Client: The target is the dimethylamine methyltransferase corrinoid protein from an unclassified Methanosarcina, possibly just one domain of it.

Target sequence: MKKGPNKMADIEGLLHEIADAVISCKQEKVLEEVEKAKAELPPEEIIEKGLSAGMNQVGILFERGKLFLPHVMMAADAMTAGVKLLEESMPTGTREKKPGVIVNGTVEGDVHEIGKSIVSTMAAICWF

Starting binder: SQSELKRAAVAMIIIFILTDAILRILFKENDEDEEIVERIRKRREELKKEMQEIFEELEKAQSS

Co-folded model of the target and the binder:
Amino acid sequence: MKKGPNKMADIEGLLHEIADAVISCKQEKVLEEVEKAKAELPPEEIIEKGLSAGMNQVGILFERGKLFLPHVMMAADAMTAGVKLLEESMPTGTREKKPGVIVNGTVEGDVHEIGKSIVSTMAAICWF
Amino acid sequence: SQSELKRAAVAMIIIFILTDAILRILFKENDEDEEIVERIRKRREELKKEMQEIFEELEKAQSS
Repeated sequence: MKKGPNKMADIEGLLHEIADAVISCKQEKVLEEVEKAKAELPPEEIIEKGLSAGMNQVGILFERGKLFLPHVMMAADAMTAGVKLLEESMPTGTREKKPGVIVNGTVEGDVHEIGKSIVSTMAAICWF
Repeated sequence: SQSELKRAAVAMIIIFILTDAILRILFKENDEDEEIVERIRKRREELKKEMQEIFEELEKAQSS
């Protein structure tokens, strides 16, 4: 029953559920929630605010001794599955100037919408 | 310190996951990406080596 589109609350809930699923290492739940979210959100936002946000929270818990390495690896597997689902769903014909982050030197390559999010995430991770 | 190693390990894991996705996208989209793909794979191998060193350090700390 889809009634009255409370889009702001629905969108935040989708991102929150994705992050929680990553934190809980529930790979199938990650895929389910990512599938819902991709109809509402661009892949960059799902990666940054859902998948990577969840993995960042795993990192905080790991740093604080609340989780251990096996949990981290299982959460990583769950994130990987989510990223692959988004990759499969993206239109391949969209071309943008590369963010210039992954490839060294004078790098020119085709980078999907995912590339923008990846550049932003990697910059934040590398510099904290 | 252990906190810094734990943080670095998770950051490297995220980078590894995202660069794996980029490699798949670039490889599918352009045959000229062969050189770029190779460079990324080389950098990921270097990262894997660093991650192994960090994992060894973390396991030593947890075993004590």

Consultant: All structures and binding effects discussed here are computed, not measured.

Client: Is R43K worth making in the binder? Arg43, in its second helix, has no steady contact with the target.

Consultant: Not for binding; no change is expected. Lys43 makes no lasting contact either, so this looks like a like-for-like swap outside the interface. The starting binder remains the working design.

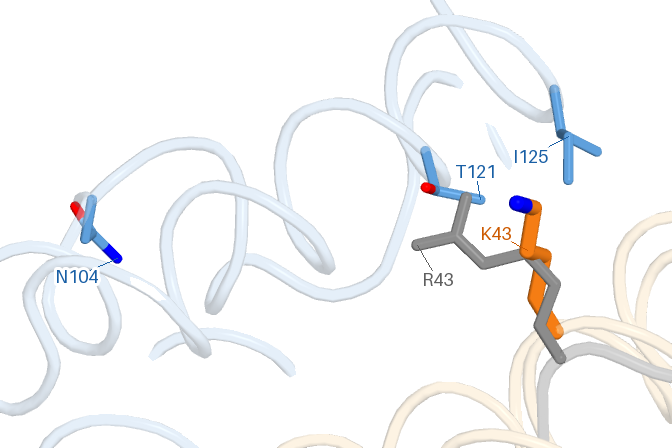
R43K near target Asn104, Thr121 and Ile125, with the old side chain gray, the new one orange and target residues blue. Only one of the repeated predictions is pictured each time, with dashes for its possible hydrogen bonds; the text counts only contacts that most of the models share.

Client: Should L18A/E29N bind worse than the working design? In the binder's first helix, Leu18 rests against target Met79 and Thr121, and Glu29 against Thr92.

Consultant: Yes, far worse, with no reliable binding position predicted. Shrinking Leu18 may leave a hollow in a hydrophobic contact, but this step cannot separate the two mutations.

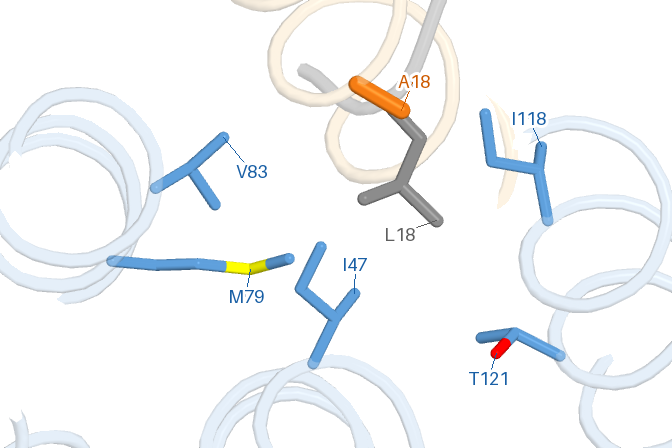
L18A with target Ile47, Met79, Val83, Ile118 and Thr121.

Client: Evaluate I17Q/E29P, which changes Glu29 again along with Ile17, the binder's contact with target Ala76, Met79, Thr80 and Val83.

Consultant: It probably underperforms by a wide margin, and its placement is uncertain. Glutamine brings a polar amide to a largely nonpolar patch, and proline could disturb the helix end. Either might be responsible.

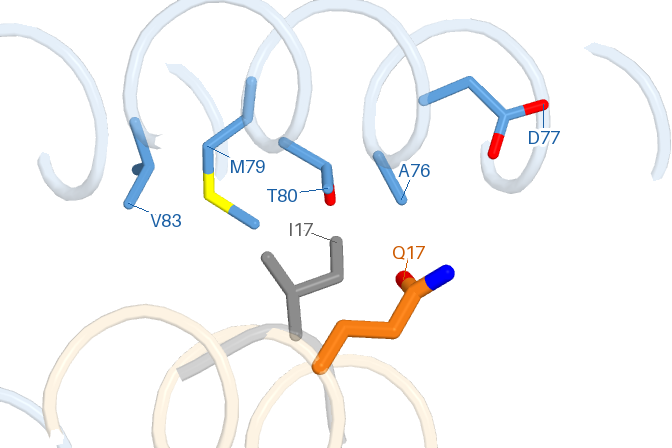
I17Q with target Ala76, Met79, Thr80 and Val83.

Client: What about L26F? Leu26 sits in the first helix without a steady target contact.

Consultant: No change in binding is expected, so it is not kept. The binder shifts and its Phe55 reaches target Met73, while contacts with Thr80 and Lys84 go. The new ring itself finds no lasting partner.

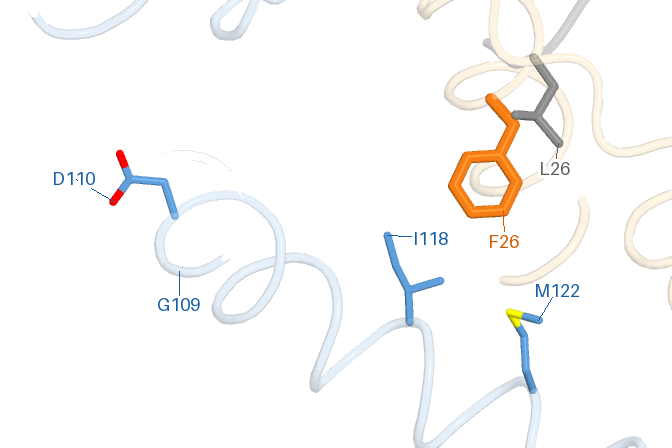
L26F with target Asp110, Ile118 and Met122.

Client: Would I22P weaken binding? Binder Ile22 lies against target Ile118.

Consultant: Yes, a large loss is predicted, with no dependable docking arrangement. Proline lacks the backbone hydrogen a helix needs, so it probably distorts the main binding helix as well as removing a hydrophobic contact.

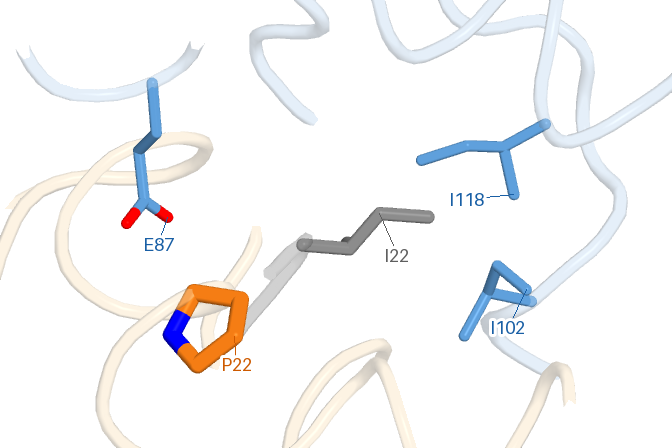
I22P laid onto the earlier design's pose, with target Glu87, Ile102 and Ile118.

Client: How does K6W compare? Binder Lys6 touches target Phe62 and Glu63 and hydrogen-bonds to the Phe62 backbone.

Consultant: It probably falls far short, and the complex is no longer predicted with confidence. A rigid ring seems a poor substitute for a flexible chain that can lie along Phe62 and bring a positive charge near Glu63.

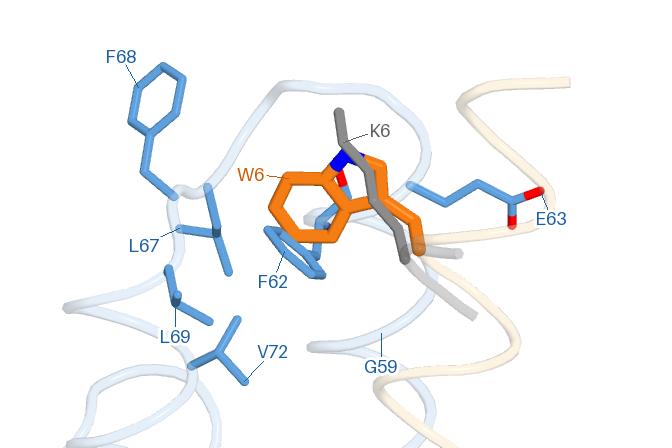
K6W laid onto the earlier design's pose, with target Phe62, Glu63 and Leu69.

Client: Is T19N/I22V worthwhile? Binder Thr19 meets target Met122, and Ile22 meets Ile118.

Consultant: Probably not; binding is predicted to fall, and the binder has no well-defined position. Valine shortens a nonpolar contact and asparagine is a poor helix former, so both are plausible causes.

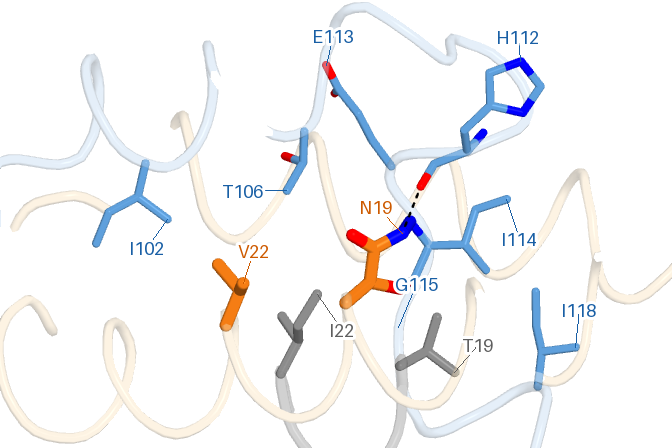
T19N/I22V with target Ile102, Ile114, Gly115 and Ile118.

Client: Should L26A/I40V bind worse? The residues lie one in each binder helix, and neither holds a steady target contact.

Consultant: No, it should bind better, and it becomes the working design. The binder shifts, yet neither new residue engages the target. Smaller side chains might let the helices settle differently, but the contacts do not explain the gain.

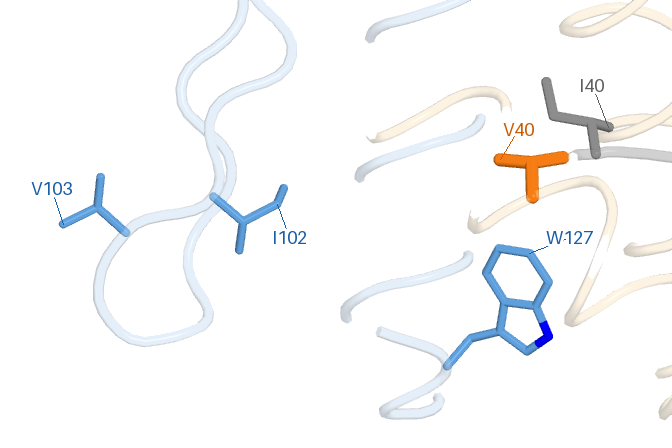
I40V with target Ile102, Val103 and Trp127.

Client: Assess K6N on that design. Lys6 still touches target Phe62 and Glu63, with its hydrogen bond to the Phe62 backbone.

Consultant: It probably does much worse, and no trustworthy complex emerges. With both a bulky and a short polar replacement faring badly, lysine's combination of reach and charge seems to matter.

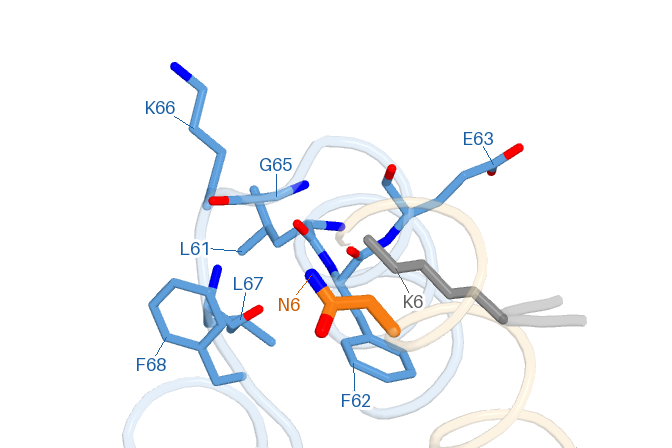
K6N laid onto the earlier design's pose, with target Phe62, Glu63 and Phe68.

Client: Is there a case for R7L/R24S? Binder Arg7 touches target Glu63. Arg24 forms a salt bridge with Glu87, but also lies against the like-charged Lys84.

Consultant: Probably not; binding is predicted to drop sharply. Leu7 still touches Glu63 and Ser24 hydrogen-bonds to Glu87, but the binder moves and loses target Ile114 and Ile118. Positive charges facing those glutamates may help hold the helix in place, though their separate shares are unknown.

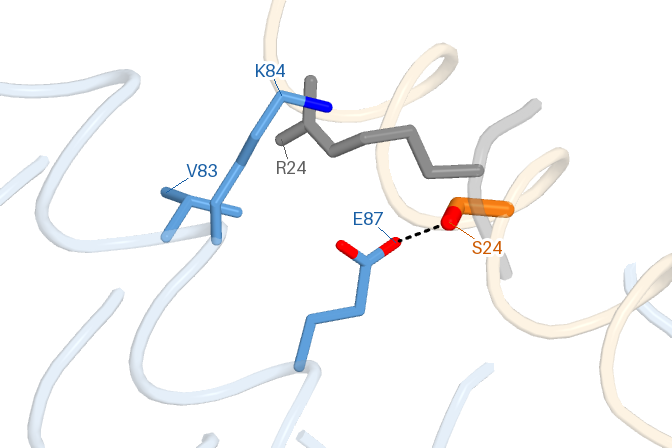
R24S with target Val83, Lys84 and Glu87.

Client: Would I15N/Q62E bind less well? Binder Ile15 touches target Met122 and Ile125, while Gln62, near the binder's end, has no steady partner.

Consultant: No, it should bind about the same, and it is not kept. Asn15 hydrogen-bonds to the backbone of target Cys126, and Glu62 stays free. Binder Leu18 shifts from Ile118 to Ile47, Met122 and Ile125, perhaps covering for the missing isoleucine.

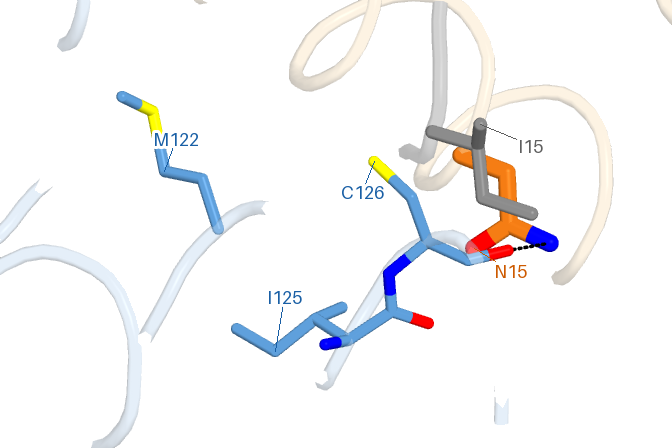
I15N with target Met122, Ile125 and Cys126.

Client: Evaluate A9F. Ala9, early in the binder's first helix, makes no steady target contact.

Consultant: It probably outperforms the working design, and so replaces it. Phe9 reaches target Leu69 and Met73, and binder Ile13 gains Met55. The ring likely covers hydrophobic surface that alanine is too short to reach.

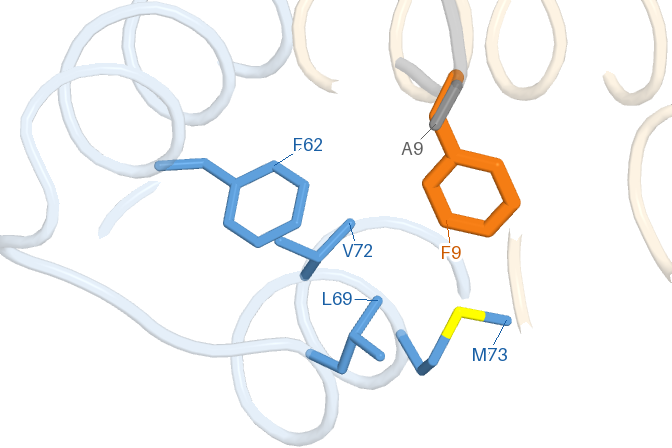
A9F with target Phe62, Leu69, Val72 and Met73.

Client: Is L58A worth it? Leu58, in the second helix, sits against target Phe62 and Leu69.

Consultant: Probably not; a large fall in binding is predicted. Ala58 reaches neither, and the binder shifts, losing its Ile13 contact with target Met55. The second helix apparently needs bulk here to help cover this hydrophobic patch.

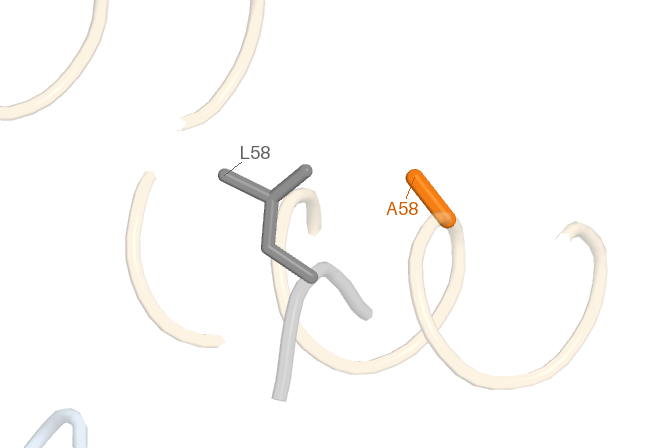
L58A, with the old binder laid onto the new pose and no target residue close enough to draw.

Client: Should E29K/F55N bind worse? Binder Glu29 now touches target Val111 near the like-charged Asp110, and Phe55 lies on Leu69 and Met73.

Consultant: Yes, far worse in the prediction. Lys29 only grazes target Lys97 and Val111, Asn55 just brushes Leu69, and binder Phe9 loses Met73. I suspect the missing aromatic ring, although the charge reversal may contribute.

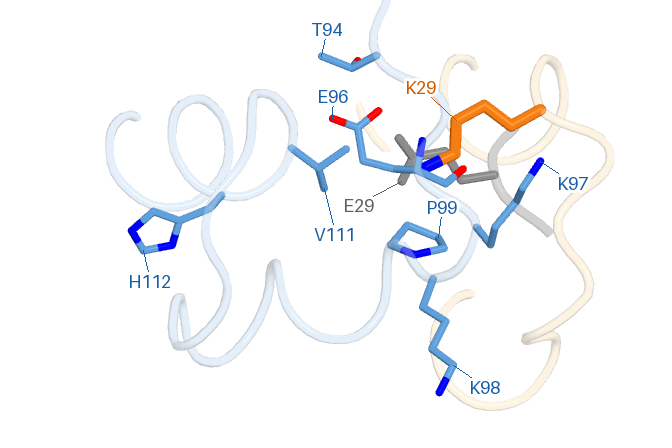
E29K with target Lys97, Val111 and His112.

Client: How does I22T compare? Ile22 still rests on target Ile118.

Consultant: It probably underperforms. Thr22 only skims Ile118 and Val119, and binder Ile17 loses target Thr80. Together with the proline and valine variants, this suggests the position prefers a sizeable nonpolar side chain in an intact helix.

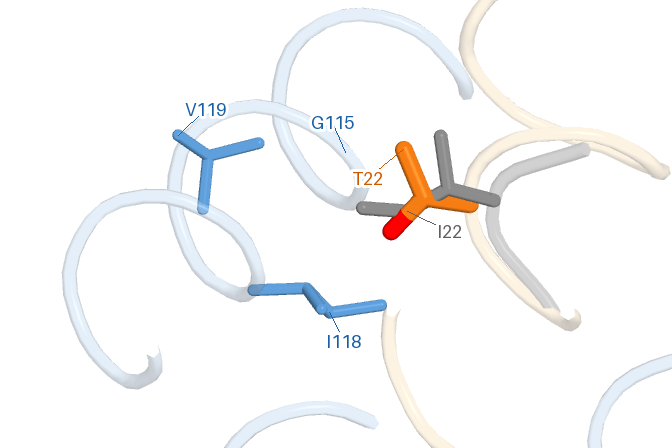
I22T with target Gly115, Ile118 and Val119.

Client: What about T19A/D31M? Thr19 now only brushes target Met122, and Asp31, in the binder's loop, has no steady contact. Worth it?

Consultant: Probably, yes. A gain in binding is predicted, making this the working design. Met31 lies against target Lys116 and Val119, Ala19 has no steady partner, and binder Ile22 moves from Ile118 to Met122 and Ala123. Methionine may extend the nonpolar interface while alanine steadies the helix, but neither can be credited alone.

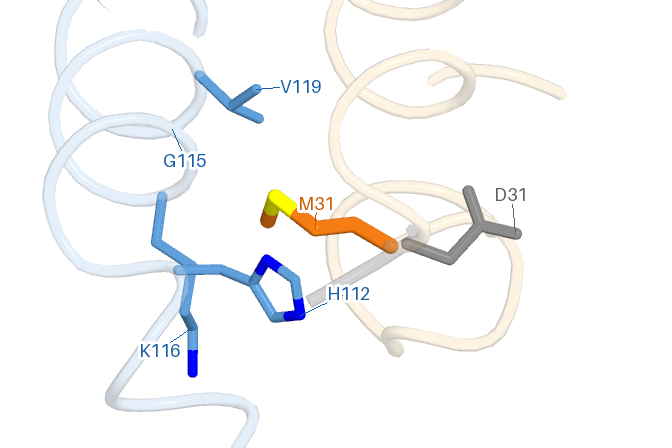
D31M, with the old binder laid onto the new pose, near target His112, Gly115, Lys116 and Val119.

Client: Would E29N by itself bind worse? Glu29 now touches target Gly115.

Consultant: No, it should be about the same, so Glu29 stays. Asn29 makes only glancing contacts around target Pro91 to Gly93, Val111, His112 and Gly115. That points to L18A as the damaging half of the earlier pair, although the binder has changed since.

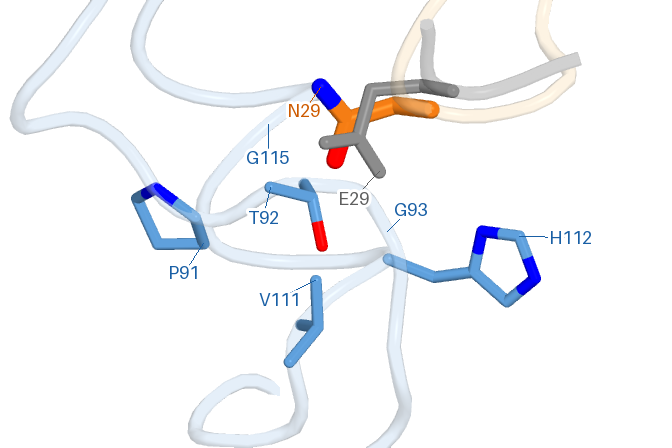
E29N with target Pro91, Thr92, Gly93, Val111, His112 and Gly115.

Client: Evaluate I14R/Q62E. Binder Ile14 touches target Met55 and Asn56, and Gln62 grazes Phe68 and Leu69.

Consultant: It probably matches the working design, which stays. Arg14 keeps Met55 and hydrogen-bonds to target Ser52, its long stem perhaps standing in for isoleucine. Glu62 settles against Phe68 and Leu69 and hydrogen-bonds to the Leu69 backbone. The added polar contacts bring no net predicted gain.

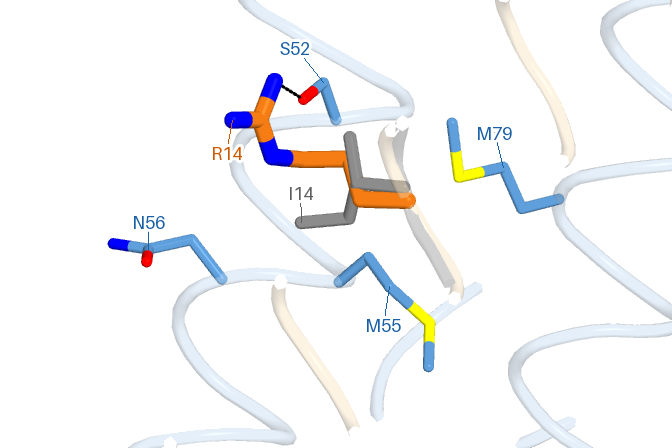
I14R with target Ser52, Met55, Asn56 and Met79.

Client: Which design is best overall?

Consultant: The one carrying A9F/T19A/L26A/D31M/I40V. It is predicted to bind far better than the start, with a confidently modelled interface.

Final binder: SQSELKRAFVAMIIIFILADAILRIAFKENMEDEEIVERVRKRREELKKEMQEIFEELEKAQSS

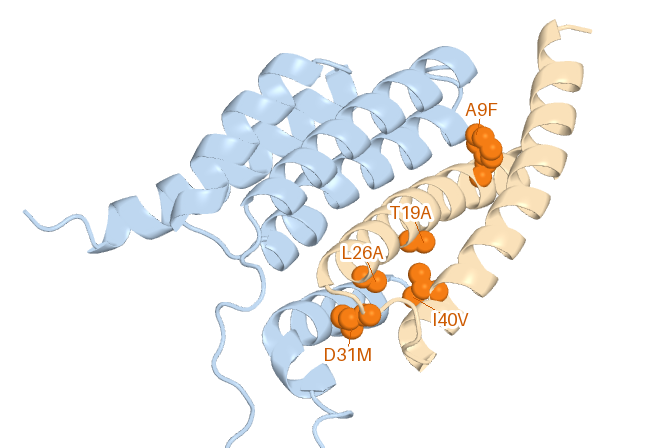
The whole final complex, with the target pale blue, the binder pale orange and side chains that differ from the start as orange spheres.

Client: What does this target want from a binder?

Consultant: The predictions favor a long hydrophobic face, supported by the second helix. Binder Phe9, Phe55 and Leu58 cover target Phe62, Leu69 and Met73, where large nonpolar side chains seem best. Val10, Ile13 and Ile14 meet target Met55, while Ile17 and Leu18 meet Met79. Farther along, Ile22, Ile25 and Met31 cover the target stretch from Lys116 to Ala123.

Long, positive side chains are favored at the edges, with binder Lys6 and Arg7 beside target Glu63, and Arg24 paired with Glu87. Binder positions 14, 15, 29, 43 and 62 accept the polar replacements tried in at least one design, without predicted benefit.

The predictions argue against proline within the first helix, replacing Lys6, removing both Arg7 and Arg24, and shrinking Ile22 or Leu58. Small or polar residues at 17, 18 and 55 also look risky, though that evidence comes from paired mutations.